The target is thioredoxin.

Target sequence: MTTDSAANDSTSTQPTSSPLHIESADHLSQVVAENDVVLVDFFATWCGPCQMLEPVLETLAEETDAVIAKVDVDQLQQLAAHYGVRGVPTILLFADGQQVEQHVGVLPEAQMRQLIDNYTN

Starting binder sequence: MKFYNMYYELEKGKPKYLKFEYEGKYYYFEYDKKKKSYAIFDENRKELSKEEQEKLYEEFKEFFEYFINN

Folding the sequences together gives this model.
């Protein structure tokens, strides 16, 4: 007798193993508000240095408790401008809903991991 | 040998130049799509010699070609 019961929690338990692609300013605001630590990567698809970061971001999303979010500056130009993003890649870190770090340019994995760790204790 | 802090500077959402670091110094790569030519400048915006530019182009070819092709 297996009548129901699968409808309540199986749909949204697995988005955290990879970076989130931000779809709007409201989407980013919600992600930042709902999660303790969010690392946001502002990127462009034509950006070679941004591609160097992709495997690192995938690793961080899988291995840390931070939410990793990606913003395509060509698709969300006003959002990038709102945060003063004038170059790609740009990394922002949010902790408890507040921007606590900003870095323009490629960061090594160890440095990004250290930034995340500084705010997850 | 490390390319940390490399980024494309944007102007009104469009790439203006690629800033990069080599051996402790910063440089700017610019590409003119109409002339299909590039130039590399030091941190004081002075254009490098042709020999220096060719060396840096080969060192960073992968990244400059992404910039050129976009």
């Amino acid at each position: 007798m297996t009548t129901d019961s699968a409808a309540n929690d199986s749909t949204s338990t697995q988005p955290t193993s990879s970076p989130l692609h931000i779809e709007s300013a409201d989407h980013l605001s919600q992600v930042v508000a709902e999660n303790d630590v969010v690392l946001v990567d502002f990127f462009a698809t034509w950006c070679g240095p941004c591609q160097m970061l992709e495997p690192v971001l995938e690793t961080l999303a899988e291995e840390t408790d931070a939410v990793i979010a990606k913003v395509d500056v060509d698709q969300l130009q006003q959002l990038a401008a709102h945060y003063g993003v004038r170059g790609v890649p740009t990394i922002l870190l949010f902790a408890d809903g507040q921007q606590v770090e900003q870095h323009v340019g490629v960061l090594p994995e160890a440095q990004m991991r250290q930034l995340i760790d500084n705010y997850t204790n | 040998m490390k390319f940390y802090n490399m980024y494309y500077e944007l102007e009104k959402g469009k790439p203006k130049y690629l800033k990069f670091e080599y051996e402790g110094k910063y440089y700017y790569f610019e590409y003119d799509k109409k002339k299909k030519s590039y130039a590399i400048f030091d941190e004081n915006r002075k254009e490098l010699s042709k020999e220096e530019q060719e060396k840096l182009y080969e060192e960073f070819k992968e990244f400059f070609e992404y910039f050129i092709n976009n």

All structures and binding effects here are model predictions, and experiments might show something different.

The first step changes binder phenylalanine 3 to tyrosine and tyrosine 4 to glutamate. In this loop, Phe3 grazes the target's Val106 and Tyr4 rests on its Pro108. The variant is predicted to bind more strongly than the starting design and becomes the baseline. Tyr3 lies against target Met52, while Glu4 keeps the Pro108 contact and hydrogen bonds to Gln111. Elsewhere, binder Glu9 forms a salt bridge with target Arg86, and binder Tyr66 hydrogen bonds to the target's Trp46 backbone. The added polar contacts may help, though neither mutation can be credited alone.

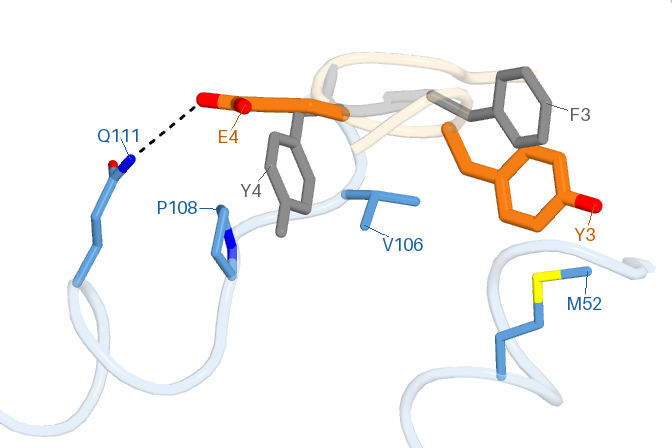
Tyrosine 4 to glutamate and phenylalanine 3 to tyrosine, with old side chains in gray, new ones in orange and target Met52, Val106, Pro108 and Gln111 in blue. Each close-up shows one of several predicted models, with close polar atoms joined by dashes; the text counts only contacts that most of the models share.

The next step takes binder asparagine 5 to glycine and phenylalanine 63 to glutamine. Asn5, in the loop, hydrogen bonds to target His103 and pairs backbone to backbone with Val106. Phe63, in the helix, covers target Pro49 and Met52. The expected result is much stronger binding, and both mutations join the baseline. Gly5 keeps only the backbone bond, and Gln63 just brushes Met52. The polar contacts gained in the first step disappear, but binder Tyr8 now hydrogen bonds to the target's Gly48 backbone. A more flexible loop or a slimmer helix face may let Tyr8 settle better.

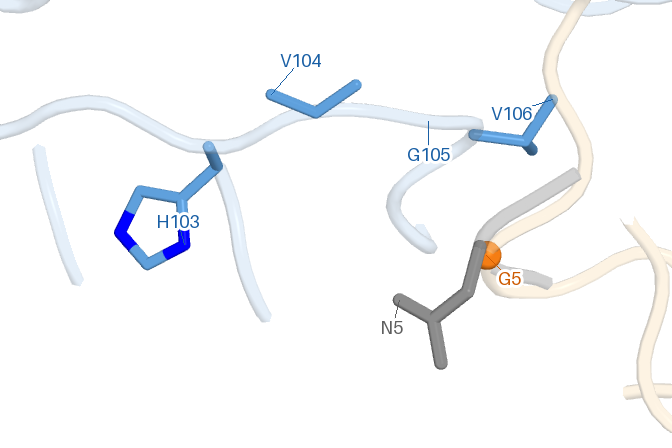
Asparagine 5 to glycine, with target His103, Val104, Gly105 and Val106.

Binder tyrosine 3 to valine is then paired with tyrosine 8 to asparagine. Tyr3 touches target Met52. Tyr8, in the first strand, lies against target Trp46, Cys47 and Pro49, bonds to Gly48 and pairs its backbone with Val88. Predicted engagement falls sharply, so the baseline stands. No reliable bound arrangement emerges, plausibly because asparagine is too small and polar to replace the ring.

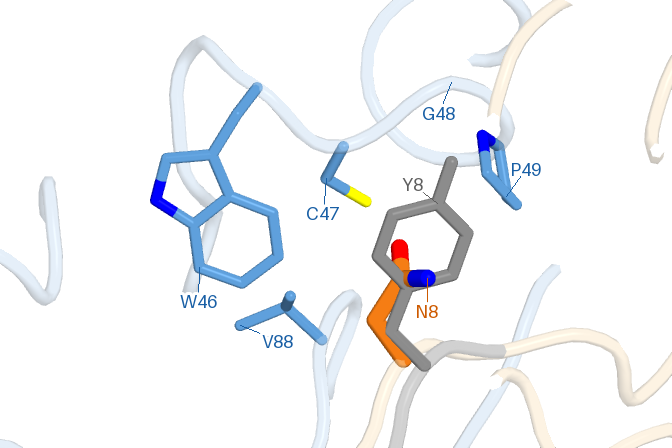
Tyrosine 8 to asparagine, with target Trp46, Cys47, Gly48, Pro49 and Val88.

At the same binder positions, tyrosine 3 to serine and tyrosine 8 to leucine replace the residues facing target Met52 and the Trp46 to Pro49 stretch. The computed effect is a large loss against the baseline. Again the binder cannot be placed with confidence. Greasy bulk at position 8 may be insufficient, although Ser3 could share the blame.

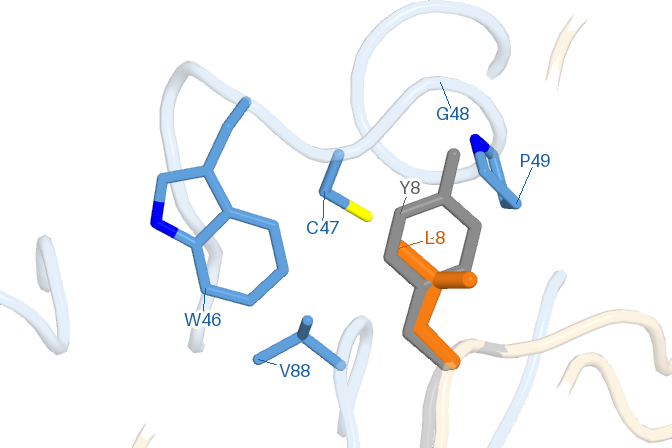
Tyrosine 8 to leucine, with target Trp46, Cys47, Gly48, Pro49 and Val88.

Another step changes binder tyrosine 7 to methionine and tyrosine 66 to isoleucine. Tyr7, in the first strand, rests on target Val104 and Gly105, while Tyr66, in the helix, touches target Gly48 and hydrogen bonds to Gln51. Modelled binding is far weaker than the baseline's. There is no dependable complex to inspect, but isoleucine cannot make that side-chain hydrogen bond, which is one possible cause.

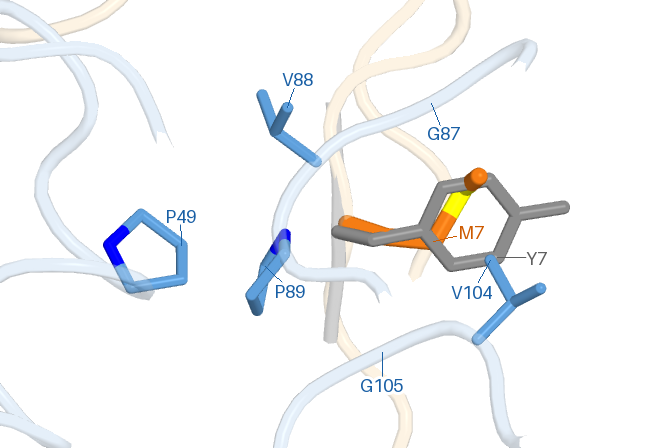
Tyrosine 7 to methionine, with target residues including Gly87, Val104 and Gly105.

Binder tyrosine 7 to methionine, at the contact with target Val104 and Gly105, is next combined with glutamate 51 to lysine. The binder's Glu51 is a helix residue with no lasting target contact. The pair is expected to weaken binding greatly. The binder's placement is uncertain, and contacts cannot separate the strand mutation from the charge reversal.

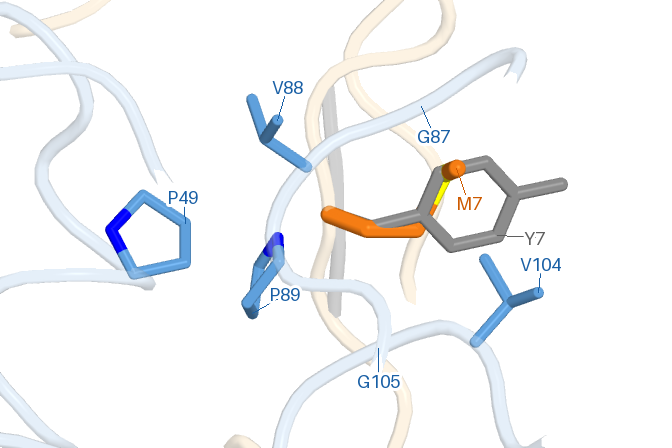
Tyrosine 7 to methionine, near target Val88, Pro89, Val104 and Gly105.

The following step combines binder methionine 1 to glutamine, tyrosine 7 to methionine and arginine 45 to lysine. Met1 touches target Pro108, Tyr7 touches Val104 and Gly105, and Arg45 sits in a loop with no steady target contact. Predicted engagement rises, and all three enter the baseline. Gln1 stays on Pro108 and Lys45 stays clear. Met7 keeps the old contacts and adds target Gly87, perhaps because a flexible chain follows this surface well. Its share of the gain is unknown, but its acceptance here casts suspicion on its earlier partners, Ile66 and Lys51.

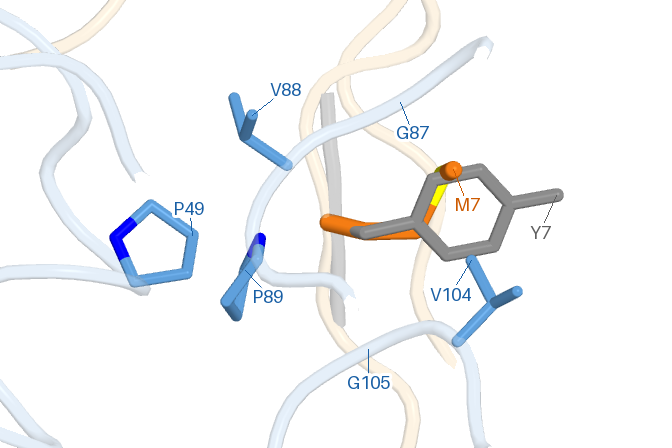
Tyrosine 7 to methionine, among target Gly87, Val88, Val104 and Gly105.

Binder tyrosine 8 to serine comes with glutamine 63 to valine. Tyr8 spans target Trp46 to Pro49, and Gln63 only skims target Met52. The modelled effect is strongly unfavorable, and neither is kept. No convincing complex forms. Serine has a hydroxyl, but probably lacks both the reach to Gly48 and the surface for packing.

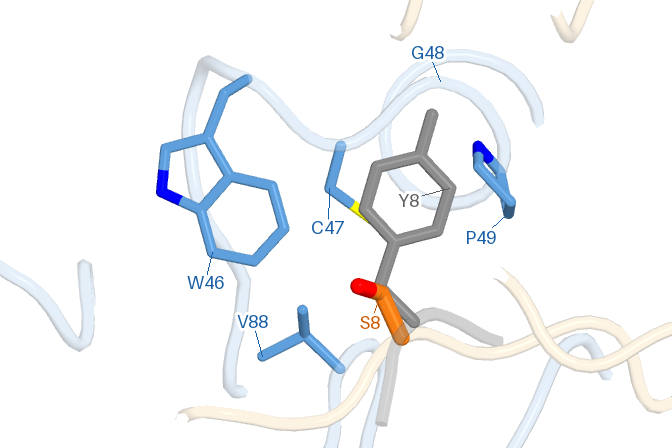
Tyrosine 8 to serine, with target Trp46, Cys47, Gly48, Pro49 and Val88.

The next mutations are binder glutamate 4 to tyrosine, at the contact with target Pro108, and tyrosine 8 to lysine, beside target Trp46 and Pro49. The variant is predicted to hold the target far more weakly than the baseline does. Its position is unresolved. Lysine would bring a charge into a largely nonpolar site, a likely cost.

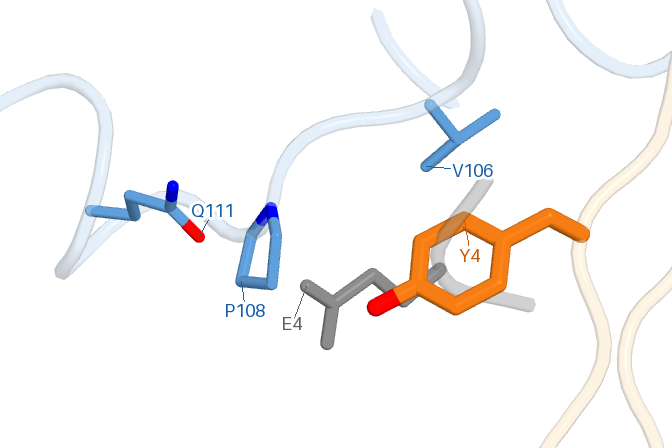
Glutamate 4 to tyrosine, with the variant overlaid on the earlier design's pose beside target Val106, Pro108 and Gln111.

Binder glutamate 4 to tyrosine is also tried with asparagine 70 to phenylalanine. Glu4 rests on target Pro108, and the terminal Asn70 grazes target Trp46. Binding is expected to weaken greatly, leaving the baseline unchanged. Tyr4 still meets Pro108 and Phe70 lies against Trp46, but binder Tyr8 loses its bond to target Gly48. The added bulk may shift the binder enough to break it.

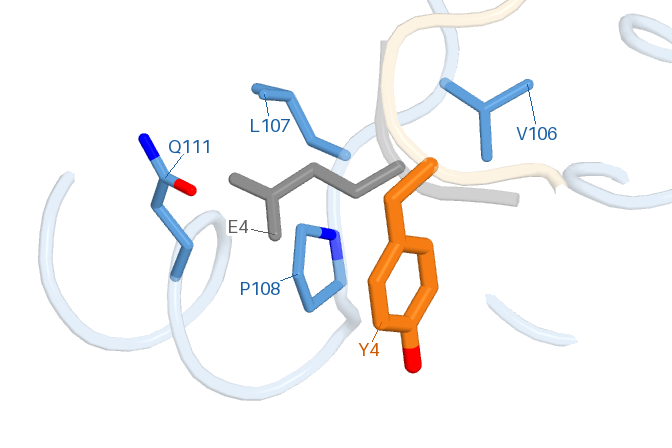
Glutamate 4 to tyrosine, with target Val106, Leu107, Pro108 and Gln111.

A single mutation follows, binder lysine 12 to glycine, at a loop position with no stable target contact. Computed engagement improves, and Gly12 joins the baseline. It makes no steady contact either, so the interface does not explain the gain. Glycine may ease the turn between the binder's first two strands.

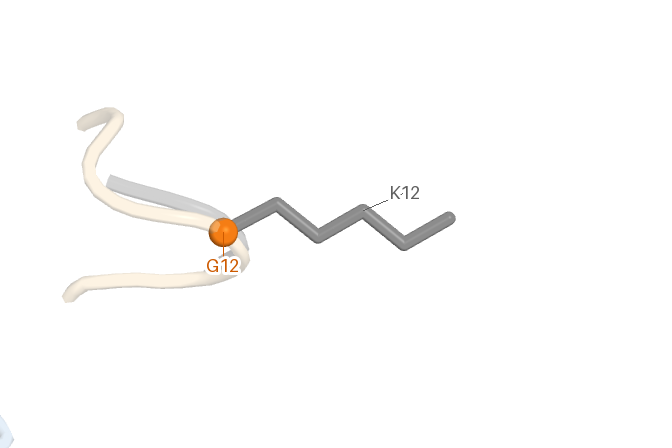
Lysine 12 to glycine, with no target residue close enough to be drawn.

Binder glutamate 9 to glutamine alters a strand residue that lightly touches target Arg86 and Gly87. The predicted effect is a steep drop from the baseline. Gln9 keeps those light contacts, while binder Leu10 loses its contact with Gly87. Since the side chains are similar in size, the negative charge probably matters, attracting Arg86 even without a steady salt bridge.

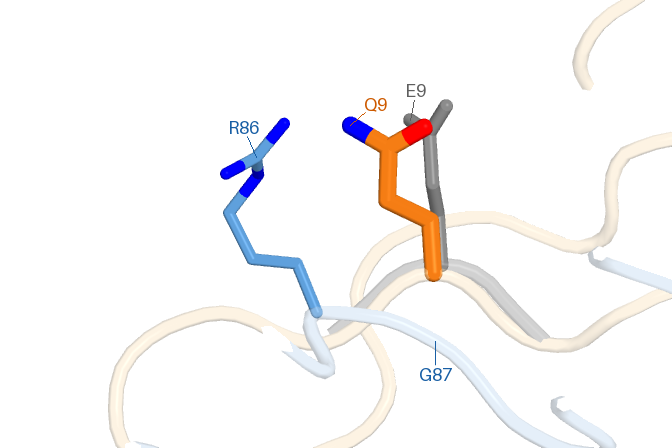
Glutamate 9 to glutamine, with target Arg86 and Gly87.

The next step changes binder methionine 6 to tyrosine, glutamate 9 to tyrosine and tyrosine 66 to glutamine. Met6 touches target Pro49 and pairs its backbone with Val106, Glu9 lies near target Arg86, and Tyr66 meets target Gly48 and Gln51. Modelled binding is much weaker than in the baseline, with no trustworthy placement. Losing Glu9's charge could be enough, so little can be concluded about the other two mutations.

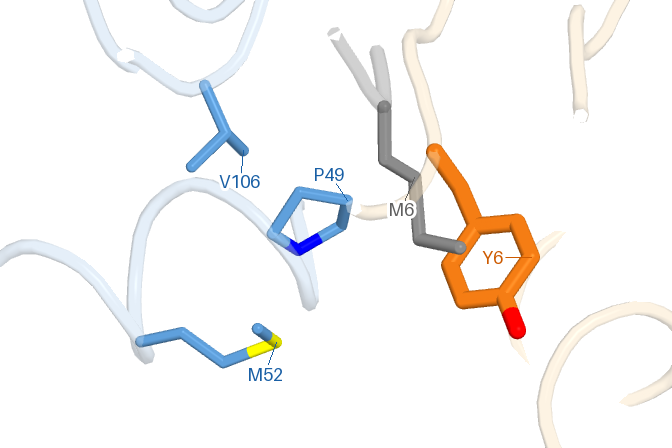
Methionine 6 to tyrosine, with target Pro49, Met52 and Val106.

Binder tyrosine 8 to phenylalanine removes only the hydroxyl from the ring that lies on target Trp46, Cys47 and Pro49 and bonds to Gly48. This is expected to weaken binding severely, and Tyr8 stays. Phe8 keeps the packing and the backbone pairing with Val88 but loses the Gly48 bond. Binder Met7 and Leu10 lose contact with target Gly87 and Val88, respectively. Binder Glu4 regains its bond to target Gln111 and binder Gln63 reaches target Gly48 and Pro49, without making up the loss. The hydroxyl appears to help seat the whole strand.

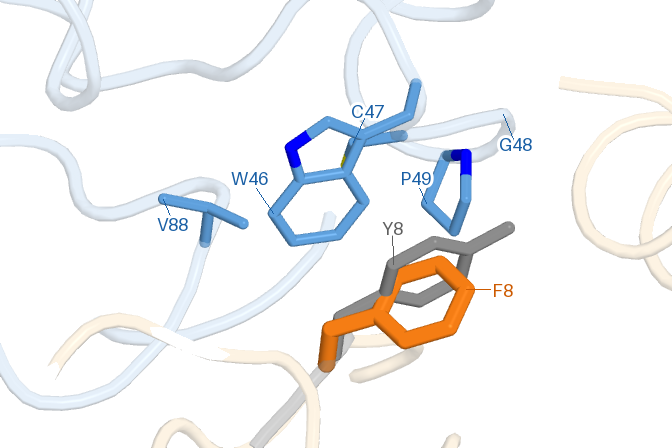
Tyrosine 8 to phenylalanine, with target Trp46, Cys47, Gly48, Pro49 and Val88.

Binder methionine 7 to valine is paired with proline 15 to methionine. Met7 touches target Gly87, Val104 and Gly105, and Pro15, in the second strand, touches target Trp46. Predicted engagement falls far below the baseline. Both replacements keep these contacts. Val7 adds target Val88, which binder Leu10 loses, and binder Tyr3 reaches target Pro49. The contacts offer little explanation, though proline's rigidity may be missed.

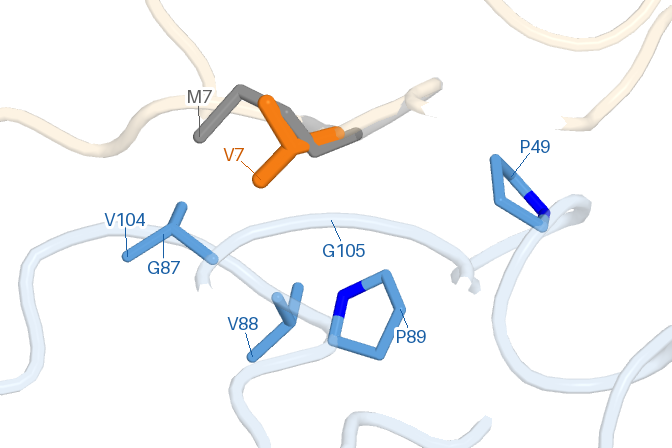
Methionine 7 to valine, with target residues including Gly87, Val88, Val104 and Gly105.

Another step takes binder glycine 5 to histidine and leucine 10 to alanine. Gly5 pairs with the target's Val106 backbone. Leu10, in the first strand, nestles against target Trp46, Arg86, Gly87 and Val88 and pairs its backbone with Arg86. The computed effect is a large loss, and the baseline holds. No credible complex results. Alanine probably leaves a nonpolar gap, and histidine may restrict the loop.

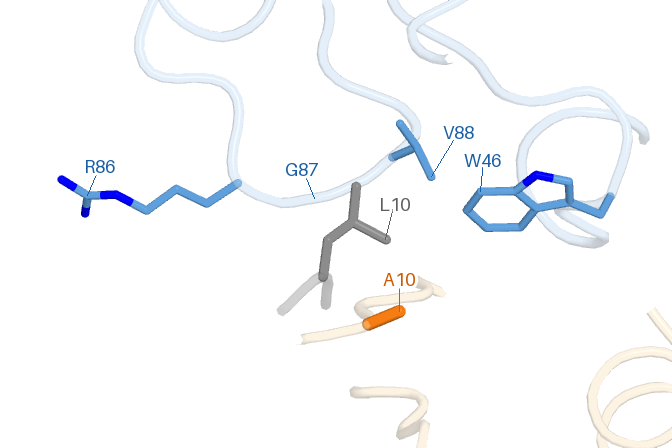
Leucine 10 to alanine, with the variant overlaid on the earlier design's pose beside target Trp46, Arg86, Gly87 and Val88.

Binder tyrosine 8 to methionine is tried alone, at the contact with target Trp46 to Pro49. The variant is predicted to bind far more weakly than the baseline and has no well-defined position. Methionine offers neither ring nor hydroxyl. Since phenylalanine at least keeps the binder placed, the ring probably supplies the fit and the hydroxyl secures it.

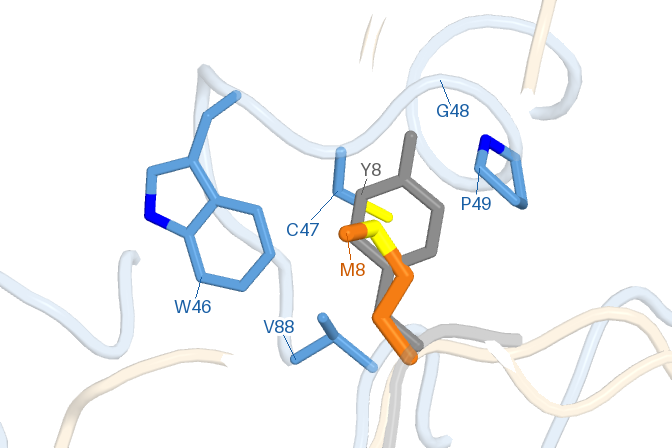
Tyrosine 8 to methionine, with target Trp46, Cys47, Gly48, Pro49 and Val88.

Binder asparagine 70 to aspartate changes the terminal residue that skims target Trp46. Binding is expected to weaken greatly, so Asn70 stays. Asp70 lies more closely against Trp46, which does not explain the loss. Extra negative charge beside a nonpolar ring may be costly.

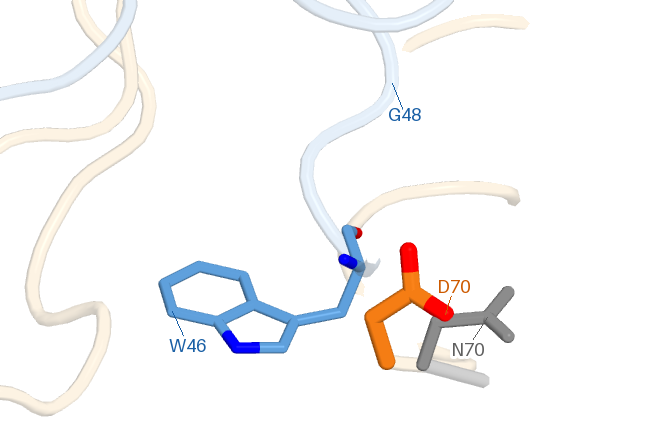
Asparagine 70 to aspartate, with target Trp46 and Gly48.

The best design overall is the baseline reached with lysine 12 to glycine. It carries Gln1, Tyr3, Glu4, Gly5, Met7, Gly12, Lys45 and Gln63, has a confidently modelled interface, and is predicted to bind far better than the starting design.

Final binder sequence: QKYEGMMYELEGGKPKYLKFEYEGKYYYFEYDKKKKSYAIFDENKKELSKEEQEKLYEEFKEQFEYFINN

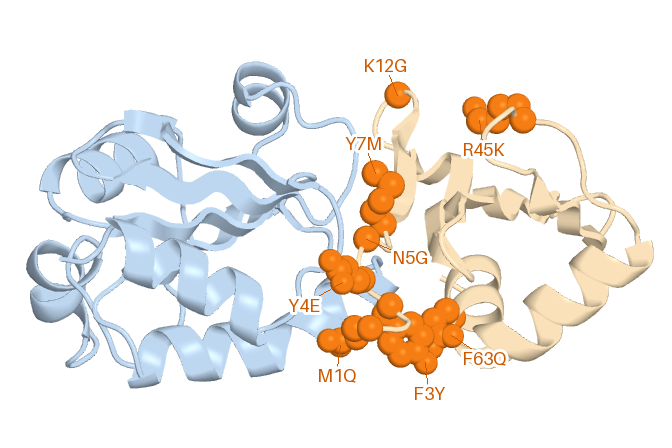
The whole final complex, with the target in pale blue, the binder in pale orange and side chains that differ from the start as orange spheres.

The predictions favor a binder whose loop and first strand pair backbone to backbone with the target: positions 5 and 6 with Val106, 8 with Val88, and 10 with Arg86. The clearest side-chain preference is tyrosine at binder position 8, with its ring on target Trp46, Cys47 and Pro49 and its hydroxyl at Gly48. A negative charge at binder position 9, near target Arg86, and a neutral asparagine at 70 also have support from single mutations, as does glycine in the loop at 12.

With less certainty, because they were changed in combination, the predictions favor glycine at binder position 5, nonpolar side chains at 6, 7 and 10, and proline at 15 against target Trp46. They also lean toward Tyr3 and Gln63 at target Met52, Glu4 at Pro108, and Tyr66 bonding to Gln51. They argue against replacing Tyr8, neutralizing Glu9, or adding charge and possibly bulk at position 70. Extra contact is not a gain in itself, since several variants add packing and are still predicted to bind far more weakly.